Designing a minibinder against Glaciimonas thioredoxin

The binder covers the surface around thioredoxin's redox-active cysteine motif, where an exposed tryptophan and the start of a helix lie beside several loops. The target is from Glaciimonas, and the binder is an 82-residue helical miniprotein.

Target sequence: MSALPDLKADAVADFTSNTSGFSLIDFWAPWCGPCIAQTPTLDTLSSEFKGQVRMAKVNIDDAAELAQTHGIRGVPTLILFEDGKPVSQKVGLQSKSSLHAWLTDAVSQH

Starting binder: SEEYERALRKRVRKILRVAKKQKSKEEMVAALRKMANEFGKERFAREFVEQVLEVGLDNEDAVVRILERIQEKYYGPNAQNQ

Here is the predicted structure of the unmutated complex.
Amino acid sequence: MSALPDLKADAVADFTSNTSGFSLIDFWAPWCGPCIAQTPTLDTLSSEFKGQVRMAKVNIDDAAELAQTHGIRGVPTLILFEDGKPVSQKVGLQSKSSLHAWLTDAVSQH
Amino acid sequence: SEEYERALRKRVRKILRVAKKQKSKEEMVAALRKMANEFGKERFAREFVEQVLEVGLDNEDAVVRILERIQEKYYGPNAQNQ
Repeated sequence: MSALPDLKADAVADFTSNTSGFSLIDFWAPWCGPCIAQTPTLDTLSSEFKGQVRMAKVNIDDAAELAQTHGIRGVPTLILFEDGKPVSQKVGLQSKSSLHAWLTDAVSQH
Repeated sequence: SEEYERALRKRVRKILRVAKKQKSKEEMVAALRKMANEFGKERFAREFVEQVLEVGLDNEDAVVRILERIQEKYYGPNAQNQ
């Protein structure tokens, strides 16, 4: 099981806005092989970035309007939020080193 | 996993059901393209629709393999993101 909480679409705004700092939302689907392959990496990164980046996931099959709002046209899509605002994203399966560098760079600039 | 396989087949069945209900070939192709855009960008959608039309709407197993293969091509570990 993933360490990332499953959010319903209507909980995303509260999740990303209830902290001053960074949040990462994993937009995924159960029919998406690359999404499932990325889950262990995100579980590891969630632990490594505890206190710096809060992480959760959203199943796009249950979040069509939210996906449209963020222009999501493929899964997996990771969107990084700062203080409730989207500031960066990654599309497709990413390596742990790529995601680690991405998150390290983001938190060190802000 | 068994959950992934079930979800994948369920998604493919929905795609094929919607496509089969269209009144014309043009509407059927448009429906396939619209649903494929939920998976990925233009190149993904175009390739998916082309391959589905080649194998036909009644070949669920082939469409499952097409979806798996194209997802890996465009969004898997060695994919070129657009």

All structures and binding effects here come from computation rather than measurement. At the start, the binder's first helix lies against target W31, its loop around position 40 meets target R73, and the end of its fourth helix reaches target P34 and V91 to L93. Each round mutates the reference, meaning the best design so far, and is compared with it.

What happens with L8M+R11L, when both original binder residues pack against target W31? Predicted binding is far weaker, and no reliable complex emerges. Leucine at 11 gives up arginine's reach and charge, which may matter beside target D61, but the paired mutations cannot be judged separately.

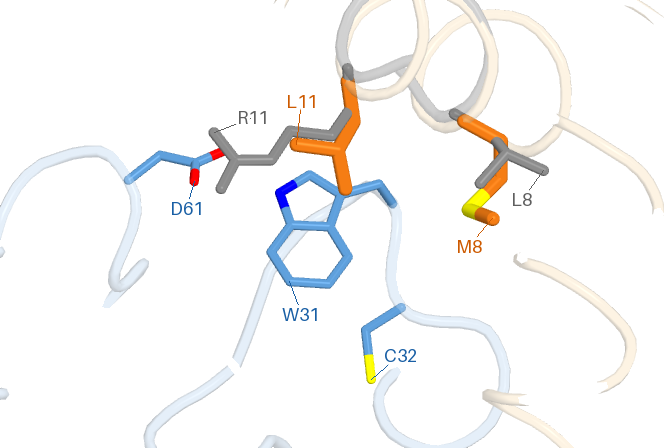
L8M+R11L laid onto the earlier pose near target W31, C32 and D61, with old side chains gray, new ones orange and target residues blue. Dashes in these pictures mark polar contacts in a single prediction; the text goes by what most predictions agree on, which may be fewer bonds.

Binder G40 sits in a loop, making a backbone hydrogen bond with target R73. What does G40A do? The modelled interface improves, and this becomes the reference. A40 keeps that bond and adds another from its backbone to R73. Binder F39 now packs on target I60, A64 and A67, while binder Q71 loosens its contact with W31 and P34. Alanine is less flexible than glycine and may steady the loop.

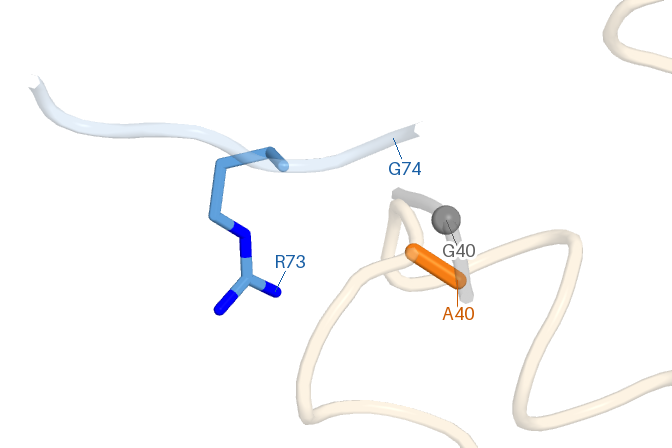
G40A beside target R73 and G74.

In the same loop, binder E38 only grazes target I72. Does removing its charge with E38Q matter? The mutation is predicted to be tolerated, with no real gain, so the reference stays. Q38 merely brushes target A64 and I72, suggesting that the charge does little in this pose.

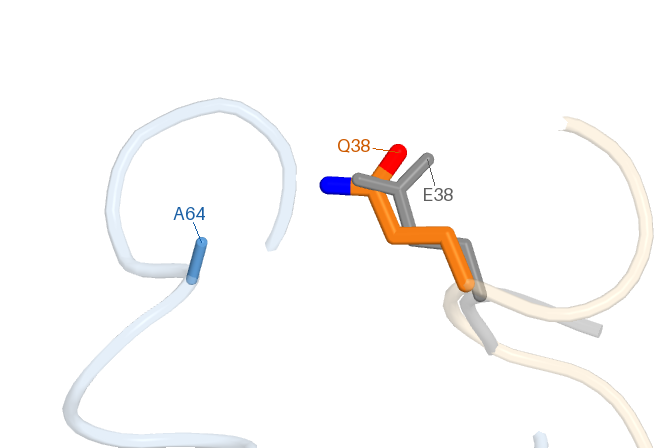
E38Q near target A64.

How about F39L+A40E? Binder F39 rests on target I60, A64 and A67 and shares a backbone hydrogen bond with G74, while A40 bonds to R73. The pair is predicted to diminish binding sharply, leaving no dependable pose. Leucine may cover the hydrophobic patch less well, or glutamate may crowd the backbone pairing despite its charge complementing R73.

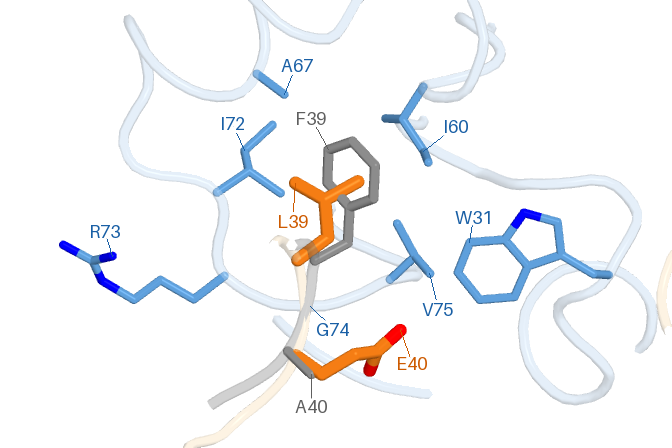
F39L+A40E among target W31, I60, A67 and I72 to V75.

Binder L8 now scarcely reaches target W31, and F39 still covers I60, A64 and A67. What follows from L8M+F39E? This variant is predicted to bind far more weakly, and its placement is uncertain. Burying a carboxylate against nonpolar residues is a plausible cause, though the methionine's share is not isolated.

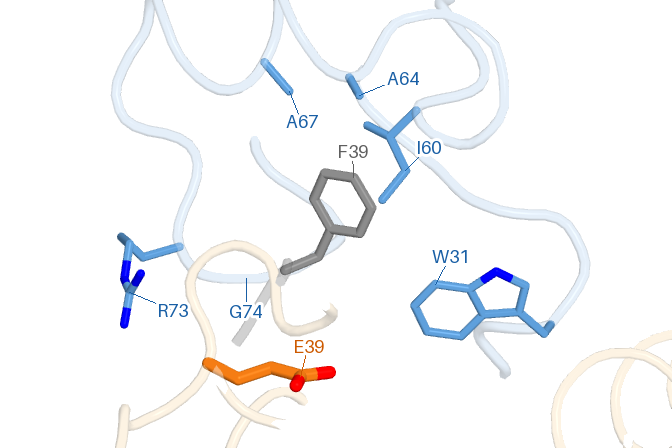
F39E laid onto the earlier pose near target I60, A64, A67 and G74.

What of Q71N+Y75W, in the fourth helix? Binder Q71 lightly touches target W31, C32 and P34. Y75 packs on target P34, G74, V75, V91 and G92 and hydrogen-bonds to the backbone of R73 and L93. The modelled interface deteriorates severely, with no trustworthy pose. Tryptophan is bulkier and lacks tyrosine's hydroxyl, so it may fit badly, although shortening residue 71 could contribute.

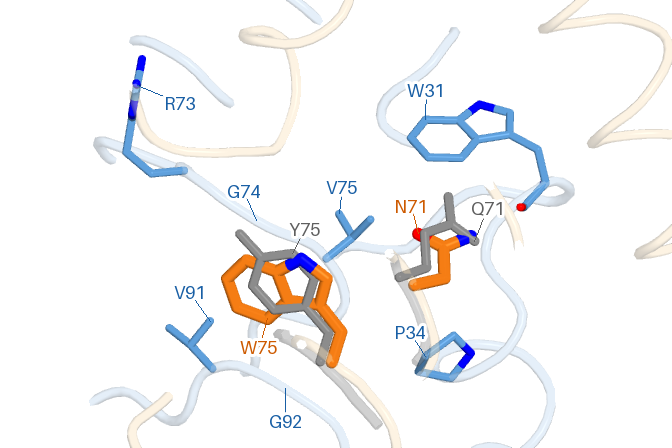
Q71N+Y75W laid onto the earlier pose near target W31, P34, R73 to V75, V91 and G92.

In the first helix, binder Y4 lies on target W31 and G33, with L8 at the edge of W31. How does Y4F+L8M fare? Predicted binding is weaker, and the reference is unchanged. F4 keeps the same neighbors and M8 packs on W31, so the contacts do not explain the loss.

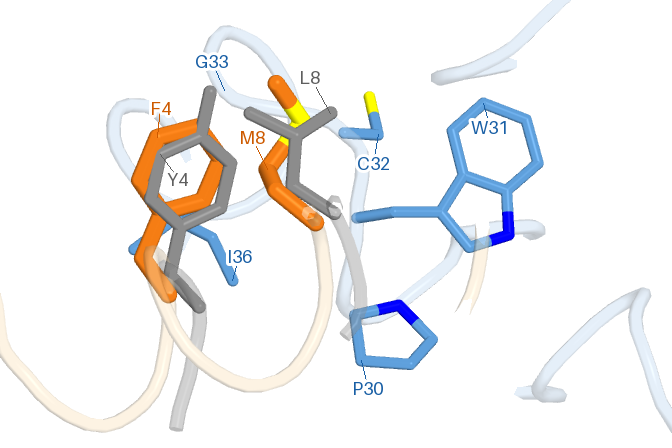
Y4F+L8M near target P30 to G33 and I36.

What does F39W do to the binder residue that covers target I60, A64 and A67 and bonds to G74? It is predicted to be damaging and is dropped. W39 reaches target W31 and retains I60 and A67, and binder Y4 picks up I36, but the A64 contact and G74 bond disappear. The larger ring may push the loop away from its backbone partner.

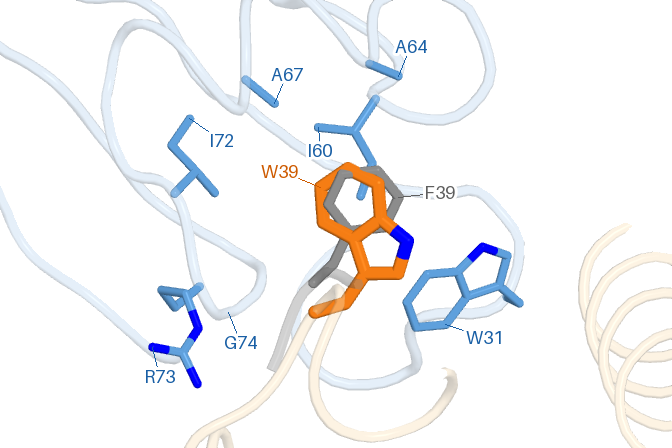
F39W among target W31, I60, A64, A67 and I72 to G74.

Binder N37, in the loop, hardly touches target R73, and binder L67, in the fourth helix, has no lasting target contact. What comes of N37P+L67F? The pair is predicted to boost binding and becomes the reference. F67 packs on target W31, while P37 lies lightly against I60 and I72 to G74. The interface also rearranges: binder R11 forms a salt bridge with target D61, E38 packs on W31, Y4 reaches I36, and F39 leaves its hydrophobic patch. Proline may preorganize the loop while phenylalanine helps enclose the tryptophan, but neither can take sole credit.

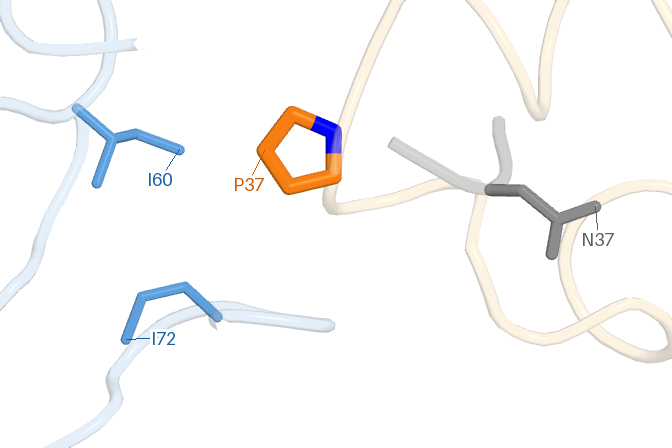
N37P near target I60 and I72, with the old binder laid onto the new pose.

Binder L8 now packs on target W31, whereas F44, in the third helix, makes no consistent contact with the target. Where does L8M+F44I lead? This design is predicted to bind more tightly and is the new reference. M8 only skims W31 and I44 stays off the target. Binder A40 gains a backbone hydrogen bond to R73, and Q71 loses its bond and packing with W31. The contacts offer no clear explanation, though altered packing within the binder is possible.

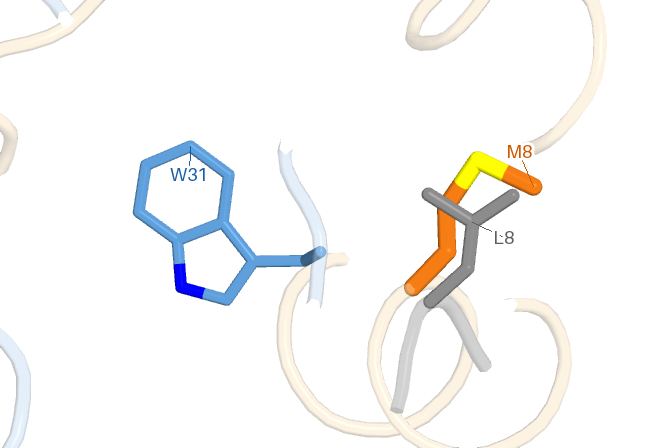
L8M beside target W31.

What happens with Q71W+P77I? Binder Q71 grazes target W31, C32, P34 and V75, and P77, just past the fourth helix, packs on L93. The combination is predicted to be highly damaging, and no convincing complex forms. Tryptophan may be too large beside the cysteine motif, or losing proline may loosen the turn.

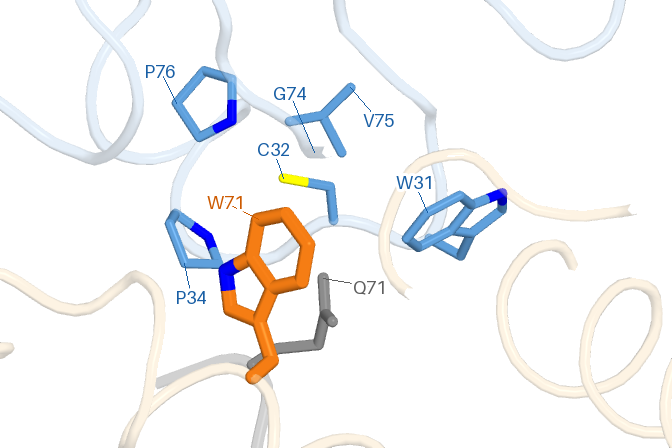
Q71W near target W31, C32, P34 and G74 to P76.

Binder Y75 sits among target P34, G74, V75, V91 and G92, with a backbone hydrogen bond to L93. What is the effect of Y75Q alone? Predicted binding is much weaker. Q75 keeps the L93 bond and adds one to the backbone of G92, but no longer packs on G74 or V91. Elsewhere, binder Y4 loses G33 and A40 loses a bond to R73. An extra hydrogen bond apparently cannot replace the ring's broad packing.

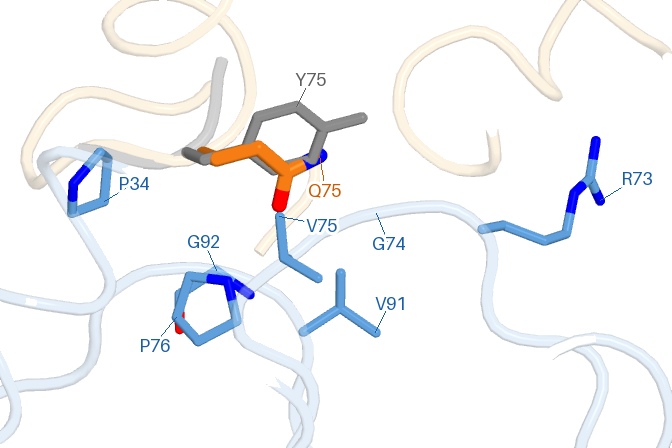
Y75Q among target P34, R73 to P76, V91 and G92.

How about K41H+F67Y, where binder K41 brushes target R73 and F67 packs on W31? Predicted binding is essentially unchanged, so the reference stands. H41 packs on R73 and hydrogen-bonds to its backbone, while Y67 keeps only a faint contact with W31. A gain at one site may offset a loss at the other, or both may matter little.

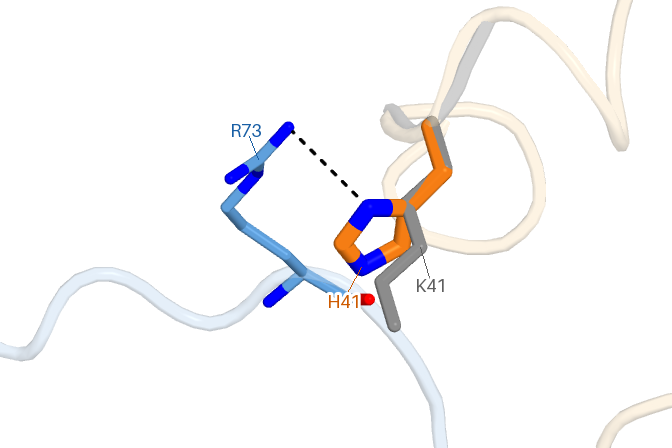
K41H beside target R73.

In the current reference, binder P37 packs on target I60 and I72 and makes a backbone hydrogen bond with G74. What does P37L do? The modelled interface deteriorates greatly. L37 loses those contacts and only grazes R73. The loop shifts, with binder F39 replacing E38 on W31 and A40 and K41 pairing with the R73 backbone. Since leucine is also hydrophobic, proline's compact shape and restricted backbone seem to be what counts.

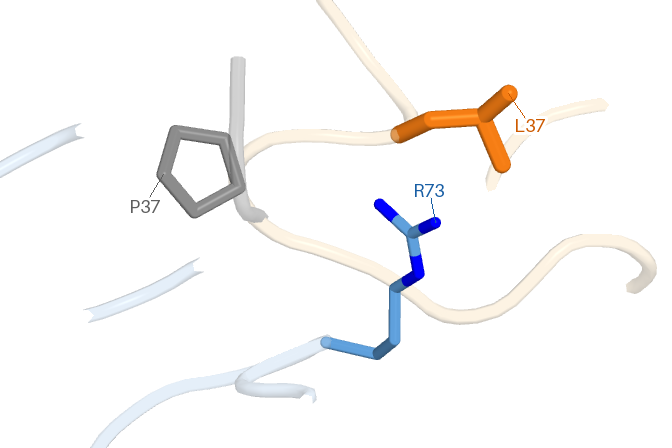
P37L near target R73, with the old binder laid onto the new pose.

Binder R11 packs on target W31 and forms a salt bridge with D61, while P77 rests on L93. What follows from R11E+P77V? The pair is predicted to diminish binding substantially. E11 and V77 keep their packing partners, but E11 puts a negative charge next to D61. Binder P37 also loses its G74 bond, and A40 a bond to R73. Charge repulsion is the likeliest cause, although the valine is not tested alone.

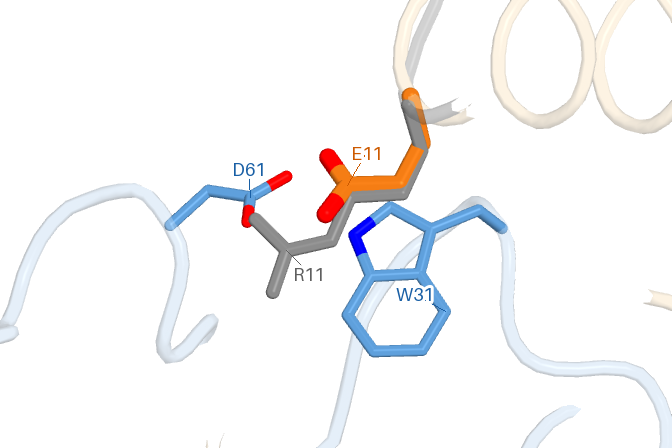
R11E beside target W31 and D61.

What about M8F+G76N? Binder M8 lightly contacts target W31, and G76, just after the fourth helix, skims P34 and L93. This variant is predicted to bind far more weakly, with no well-defined pose. A rigid ring may crowd the space beside W31, or the turn may depend on glycine's small size and flexibility.

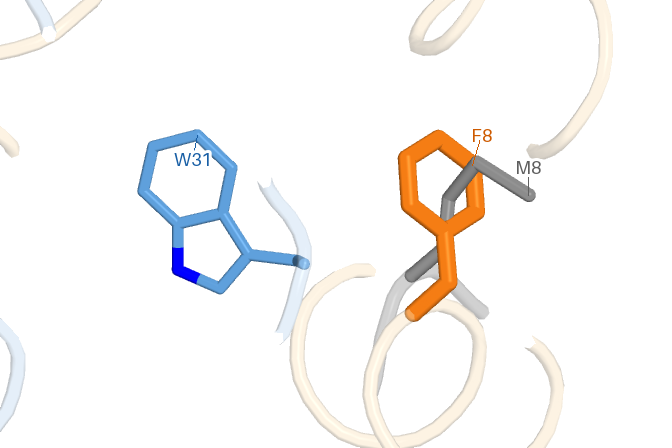
M8F beside target W31.

The best design carries L8M+N37P+G40A+F44I+L67F. It is predicted to bind far more tightly than the start, and its interface is modelled with confidence.

Final binder: SEEYERAMRKRVRKILRVAKKQKSKEEMVAALRKMAPEFAKERIAREFVEQVLEVGLDNEDAVVRIFERIQEKYYGPNAQNQ

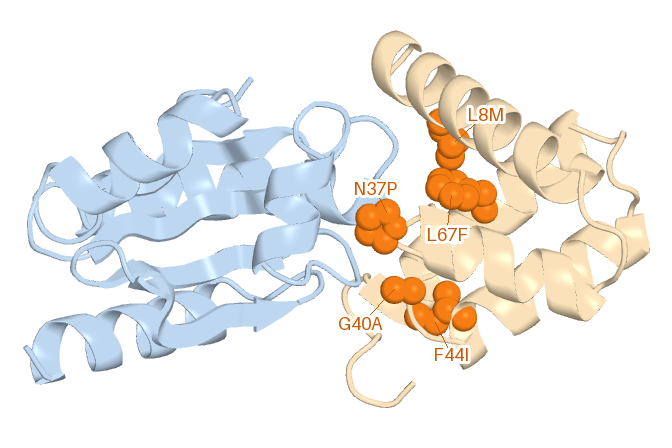
The final complex, with the target pale blue, the binder pale orange and the mutated side chains as orange spheres.

What does this target want from a binder? The predictions favor surrounding target W31 with packing side chains, here binder Y4, A7, R11, E38 and F67. Position 11 suits a long, positive residue that also reaches target D61. Along target I72 to G74, they favor a restrained loop offering backbone hydrogen bonds, with proline at binder 37 against I60 and I72, and a small alanine at 40 beside R73. At binder 75 they favor tyrosine, whose ring spans the surface from target P34 to V91 and G92, with G76 and P77 retained next to L93. M8 and I44 help as a pair, for unclear reasons.

The predictions argue against leucine at binder 37, glutamine at 75 and, in the earlier pose, tryptophan at 39. Less certainly, because these come from paired mutations, they discourage negative charge near target D61 or the I60 patch, and large rings at binder 8 and 71. A newly gained contact is not enough if it costs the packing and backbone bonds already in place.